Our target was a YunG family protein from an unclassified Bradyrhizobium.

Target sequence: MSFDPDDVERTLQKVWSPSTARQWTERNPAAGQCNVTSLLIHELFGGELLKTPLPAGDHFYNRIDGKRYDFTARQFEQPIAYVDLPASRTEAELGATSDQLAELRDAFRRGHPAS

Starting binder: MTKEEAKEKALKIMEELAEELEDEEEGETVGLMQYMKINGKNVFGLAVLKNGKIVEMIFIFFDENGEYTLKRRKYDR

Predicted structure:
């Protein structure tokens, strides 16, 4: 599967829900979604998991083909100061249930052009 | 308070914390890791490391007058 970040971002905006993270709101659909989103993107496209510590908790995102991709960056009102620390799948899973990840995976595959 | 003034104060807080850690035999160090602006406040993140891994983050929130608060986040291991 080829990685198209614009299509990925458009798909994610449509499929994030309270079932993928409880913090979801209509005005901030990316809220709370960084754990499940980074895990799904890593599962689908490979690459590396990254994290940046923040006062509210670690923020997870991806590096694919050497480039940073933070699909949940819009949840923040102001830009964050990325540190790009390596992250493990186990760390990201601490903030995501298997049900939340399965819901996002299924919804993404139904909504993504290449699925 | 300017970012540079807040940074100087954050480094002094870091040095005090480093002295406390040196009194323990656990091999922990502390370093200034990041700066950010949150709701108009200068915020500095200090990382406490052990064996190359972060075991705690300490966030210092400065107000306009140079007063500050701390938020500490420990990592379970």

The structures here were computed, as was every judgment that binding rose, fell or held; nothing was measured.

## Position 61: glutamate

We began with Phe61→Glu, on the binder's third strand, where the ring had rested against target Pro55. The variant was predicted to underperform its parent, the best design so far. It could not be placed confidently on the target, perhaps because a carboxylate is a poor partner for proline's nonpolar ring.

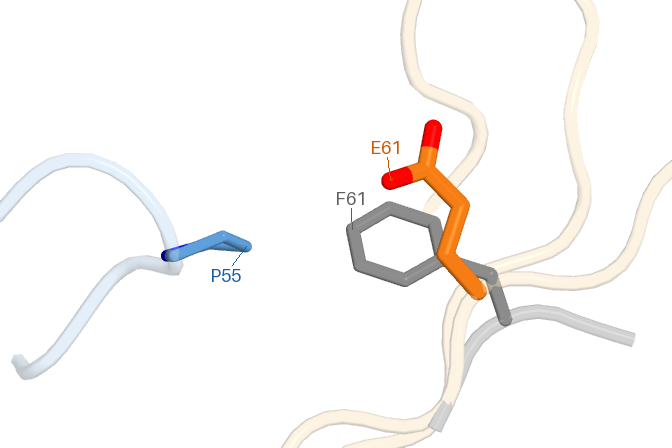
Phe61→Glu near target Pro55, with the old side chain gray, the new one orange and target residues blue. Dashes in these pictures mark polar contacts in a single prediction; the text counts only contacts that most of the models share.

## Positions 38, 54 and 61

Next came Ile38→Gly + Ile54→Met + Phe61→Tyr. Ile38, on the first strand, and Phe61 had both touched target Pro55, while Ile54, on the third, grazed target Leu85. Predicted binding went down sharply, and no reliable pose emerged. Glycine removes a side chain and tends to destabilize strands, but any of the three could have contributed.

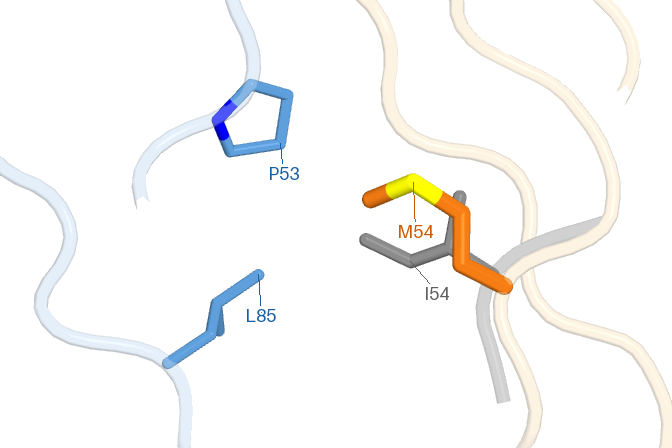
Ile54→Met laid onto the parent's pose, with target Pro53 and Leu85.

## Position 71: phenylalanine

Lys71→Phe changed a fourth-strand residue that lay against target Pro55 and hydrogen-bonded to its backbone. Predicted affinity decreased steeply relative to the parent. The binding arrangement became uncertain, plausibly because phenylalanine's side chain cannot donate that hydrogen bond.

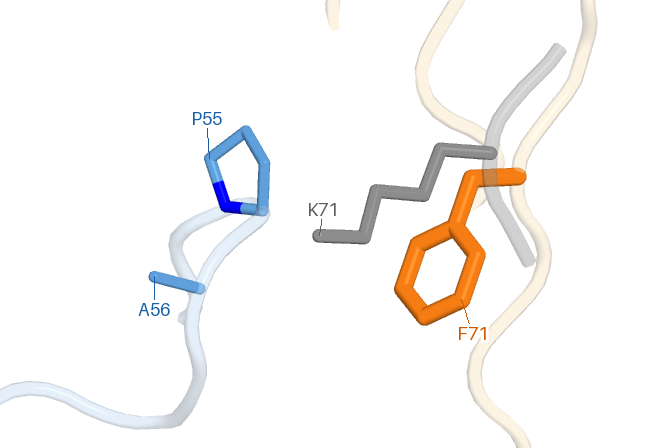
Lys71→Phe beside target Pro55 and Ala56.

## Positions 36, 38 and 59

Then we had Met36→Gln + Ile38→Leu + Phe59→Trp. On the first strand, Met36 had touched target Leu54 and Pro55, and Ile38 had touched Pro55; on the third, Phe59 covered all of Pro53 to Pro55. This set was predicted to outperform the parent, and took its place.

Trp59 covered the same three residues, while Gln36 and Leu38 made only glancing contacts. Binder Gln34 gained a hydrogen bond to the backbone of target Ala81, and binder Arg73 traded packing on Pro55 for a bond to its backbone. Tryptophan's broader ring may have suited this nonpolar stretch, though its contribution was not isolated.

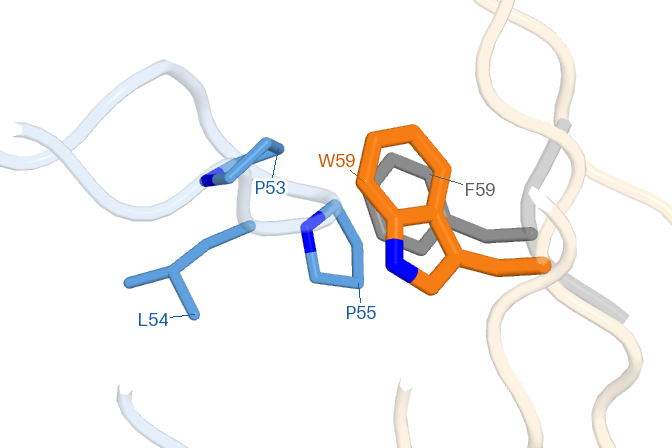
Phe59→Trp with target Pro53, Leu54 and Pro55.

## Position 61: leucine

Phe61→Leu swapped the ring on target Pro55 for a smaller hydrophobic group. Predicted binding stayed about the same, and the parent was retained. Leu61 had no consistent contact with the target, suggesting that the ring's packing was dispensable.

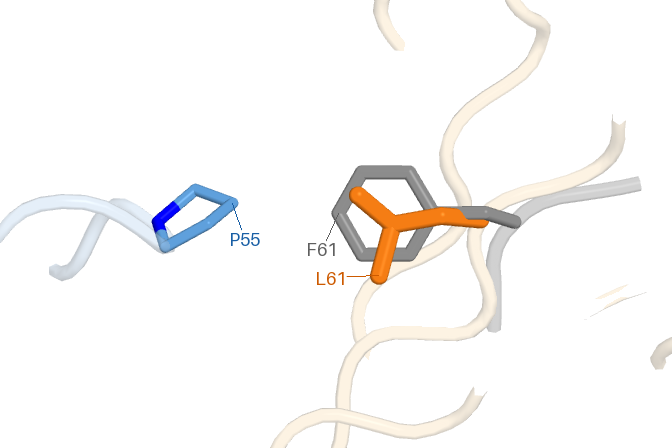
Phe61→Leu near target Pro55.

## Position 38: lysine

With Leu38→Lys, we changed a residue that only brushed target Pro55 and Gln78. The binder's computed affinity decreased greatly, and the model settled on no convincing pose. Such light contacts hardly explain that, though a charge may have been unwelcome beside the proline.

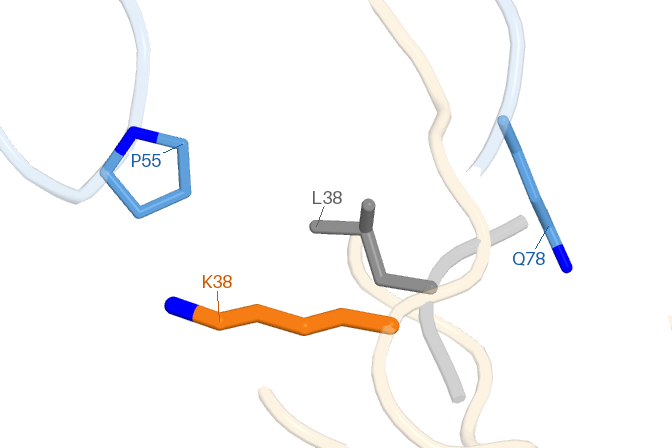
Leu38→Lys with target Pro55 and Gln78.

## Positions 38, 54 and 71

Now take Leu38→Tyr + Ile54→Leu + Lys71→Arg. Leu38 had skimmed target Pro55 and Gln78, Ile54 sat against target Leu85, and Lys71 both packed and hydrogen-bonded at Pro55. In the predictions, the combination fell short of the parent.

Tyr38 met target Ala56 instead, binder Leu54 only grazed target Pro53 and Leu85, and Arg71 kept the hydrogen bond without the packing. Binder Tyr75 also stopped packing on target Asp58. Several small losses of fit may have added up.

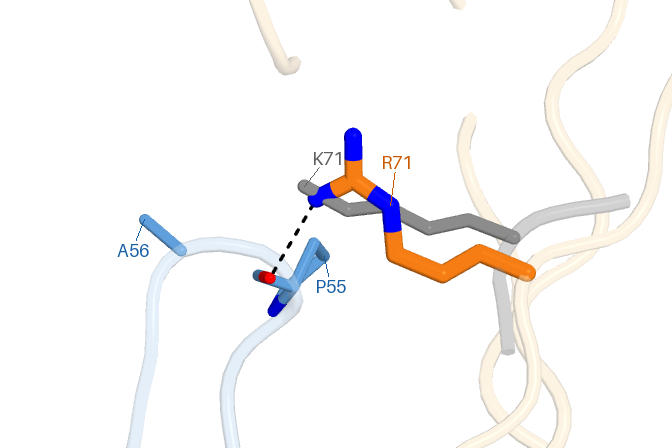
Lys71→Arg beside target Pro55 and Ala56.

## Position 36: alanine

Gln36→Ala shortened a side chain that lightly touched target Leu54, Pro55, Ile80 and Ala81. Modelled binding dropped a long way, leaving no trustworthy pose. A methyl group probably left too much empty space between those two target segments.

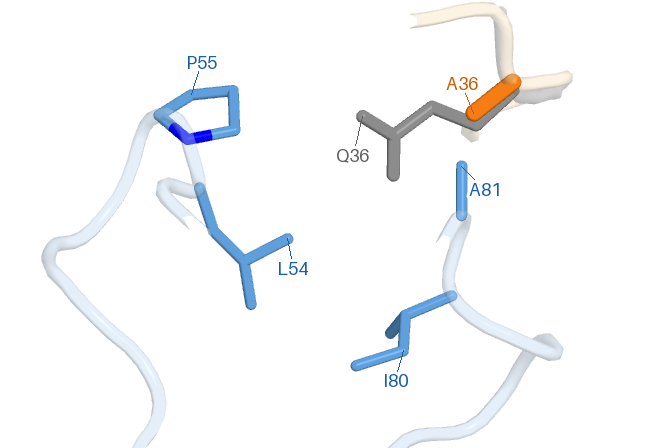
Gln36→Ala among target Leu54, Pro55, Ile80 and Ala81.

## Position 38: alanine

Leu38→Ala trimmed the side chain at the edge of target Pro55 and Gln78. Measured against the parent only by computation, affinity decreased markedly. The binder's placement was again unresolved. Leucine's bulk apparently mattered more than its faint contacts suggested, perhaps by supporting neighboring binder residues.

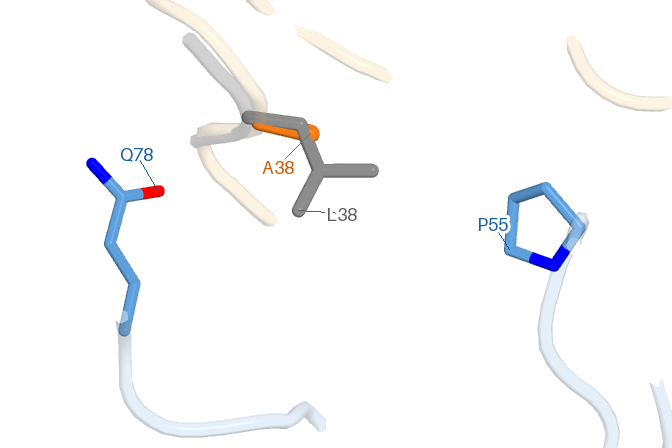
Leu38→Ala laid onto the parent's pose, with target Pro55 and Gln78.

## Positions 34, 36 and 37

Gln34→Tyr + Gln36→Val + Lys37→Thr altered the first strand. Gln34 had hydrogen-bonded to the target backbone at Pro53 and Ala81 and packed against Ala81 and Val83. Gln36 lightly touched the Leu54 and Ile80 segments, and Lys37 brushed target Gln78.

This variant was predicted to underperform the parent badly, and yielded no dependable complex. Tyrosine would struggle to reproduce the glutamine's bridge between two backbones, but we could not separate that from the other replacements.

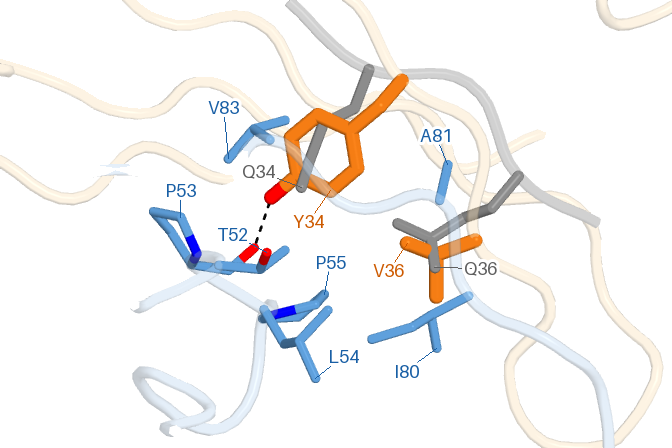
Gln34→Tyr + Gln36→Val with target Thr52 to Pro55, Ile80, Ala81 and Val83.

## Position 36: arginine

Gln36→Arg put a long, charged side chain where glutamine had skimmed target Leu54, Pro55, Ile80 and Ala81. Predicted binding went down. Arg36 packed against Ile80 alone; its hydrocarbon stem offered some fit, but its charged tip likely suited these nonpolar surroundings poorly.

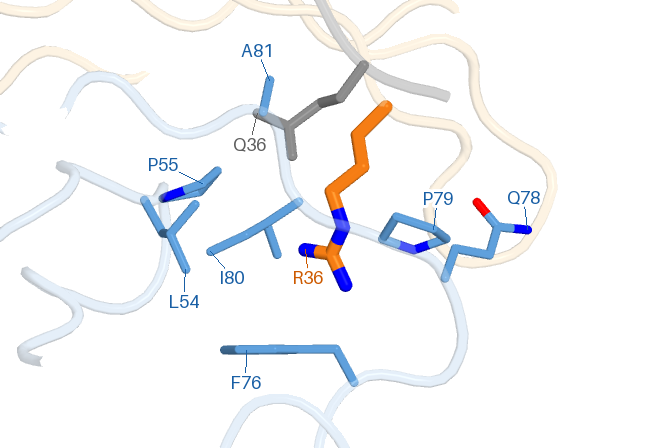
Gln36→Arg with target Leu54, Pro55, Phe76 and Gln78 to Ala81.

## Position 61: isoleucine

Phe61→Ile returned us to the ring resting on target Pro55. Predicted affinity increased, and this variant became the parent.

Ile61 itself made no lasting target contact. However, binder Gln36 gained a hydrogen bond to the backbone of target Ala81, and binder Lys37 now packed against target Gln78. Since leucine had been neutral here, shrinking the side chain was unlikely to be the whole story. Isoleucine's beta-branching favors strands and may have helped seat the sheet.

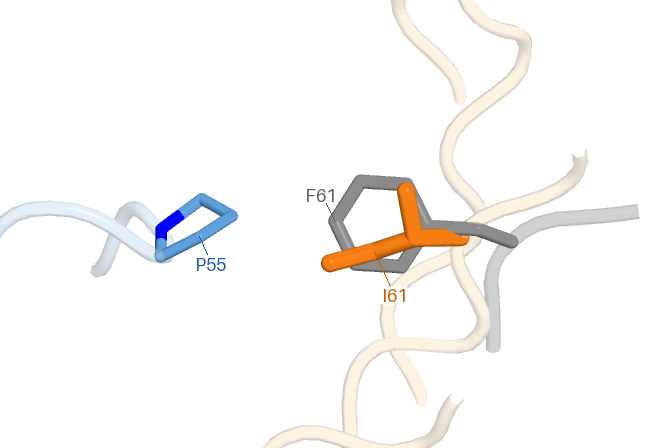
Phe61→Ile near target Pro55.

## Position 38: isoleucine

Leu38→Ile restored the starting residue where leucine by now packed against target Pro55. The variant trailed its parent in predicted binding. Ile38 still met Pro55, but neighboring Lys37 lost its packing on target Gln78. Branching closer to the backbone may have disturbed the local fit, so isoleucine's benefit at 61 did not transfer.

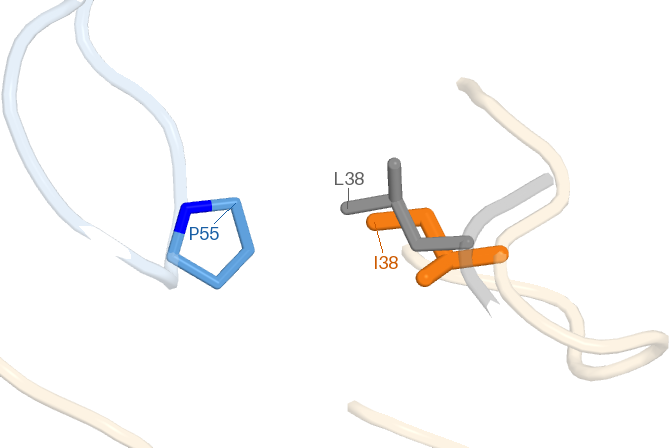
Leu38→Ile beside target Pro55.

## Position 73: threonine

Consider Arg73→Thr, on the fourth strand. The arginine had hydrogen-bonded to the target backbone at Leu54 and Pro55, lain against Gly57 and formed a salt bridge with Asp58. Computed binding weakened.

Thr73 kept no stable hold on the target, and the binder shifted. Its Gln34 picked up target Leu54, and its Gln36 and Val43 met Pro55, but contacts with target Val83 and Gln78 went, as did Gln36's bond to Ala81. Threonine presumably lacked the reach and charge to anchor this side.

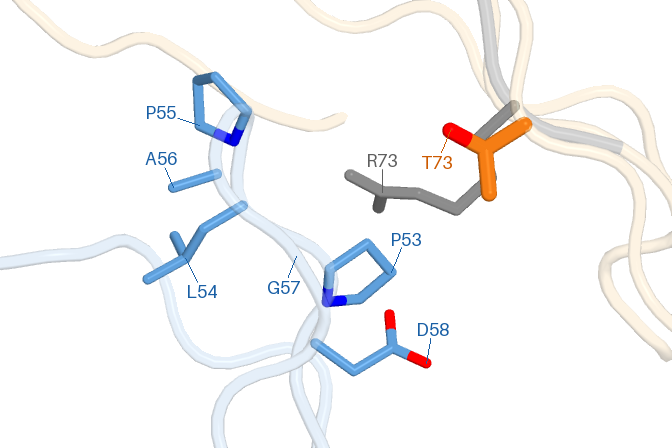
Arg73→Thr with target Pro53 through Asp58.

## Position 36: methionine

Gln36→Met brought back the original residue where glutamine now hydrogen-bonded to the backbone of target Ala81. Predicted affinity increased greatly, giving us a new parent.

Met36 packed against target Leu54, Ile80 and Ala81, and binder Ile61 came into contact with Pro55. Filling this space with a flexible, nonpolar chain seemed worth more than the hydrogen bond. The earlier gain that included Met36→Gln may therefore have come despite that replacement.

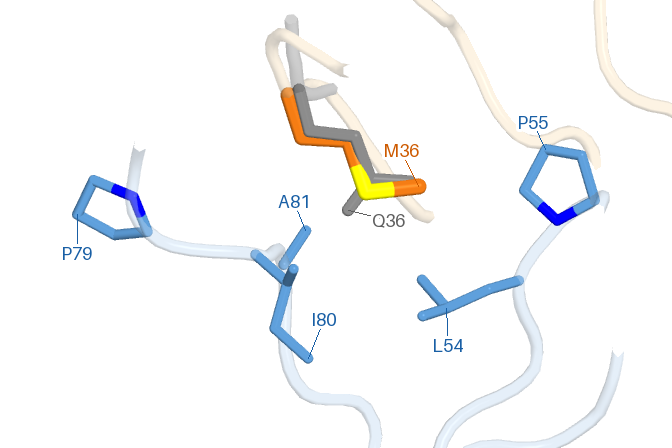
Gln36→Met with target Leu54, Pro55, Pro79, Ile80 and Ala81.

## Positions 37, 38 and 75

In Lys37→Arg + Leu38→Phe + Tyr75→His, the old residues had packed against target Gln78, against Pro55, and against Pro53 and Asp58, respectively. Tyr75, on the fourth strand, also hydrogen-bonded to Asp58. The set was predicted to underperform the parent.

Arg37 kept Gln78, and Phe38 spread across target Leu54, Pro55, Phe76 and Ile80. But His75 merely grazed target Lys51, and binder Ile61 lost Pro55. Giving up tyrosine's grip may have outweighed the extra packing, although the replacements were not tested separately.

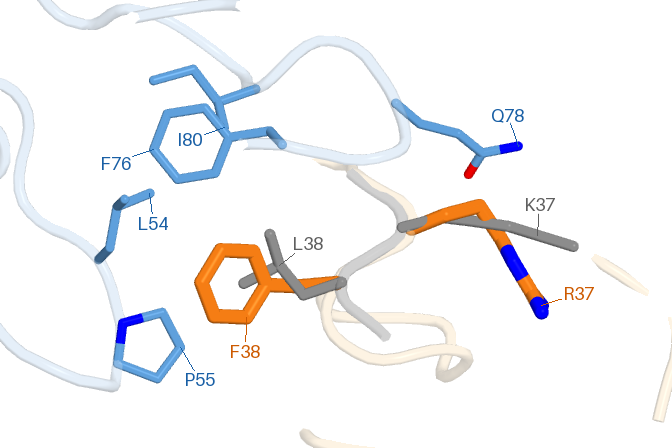
Leu38→Phe + Lys37→Arg with target Leu54, Pro55, Phe76, Gln78 and Ile80.

## What the predictions favored

The best design overall was the Gln36→Met variant, differing from the start by Ile38→Leu + Phe59→Trp + Phe61→Ile. Its interface was modelled confidently, and its predicted binding was far stronger than the starting binder's.

Final binder: MTKEEAKEKALKIMEELAEELEDEEEGETVGLMQYMKLNGKNVFGLAVLKNGKIVEMIWIIFDENGEYTLKRRKYDR

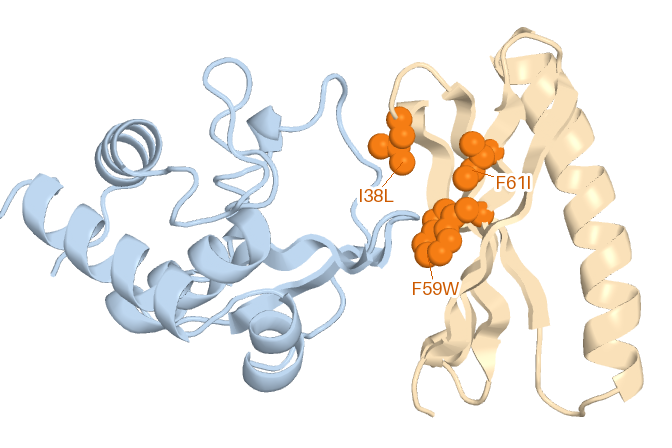
The whole final complex, with the target pale blue, the binder pale orange and side chains that differ from the start as orange spheres.

So what did this target want? The predictions favored nonpolar cover over its Pro53, Leu54 and Pro55, provided by the binder's Met57, Trp59, Leu38 and Ile61. They favored a long, flexible hydrophobe at 36, with Met36 bridging target Leu54 and Ile80. At the margins, binder Met33, Lys37 and Ile54 met target Val83, Gln78 and Leu85.

Around that packing, the preferred design kept long polar side chains: Gln34, Lys71 and Arg73 bonded to the target backbone, while Arg73 and Tyr75 engaged target Asp58. The evidence for Gln34 and Tyr75 came only from combined replacements.

The predictions argued against alanine at 36 or 38, against the charges tried at 36, 38 and 61, and against removing the donors at 71 and 73. Even among similar hydrophobes, they favored particular shapes: leucine at 38 and isoleucine at 61.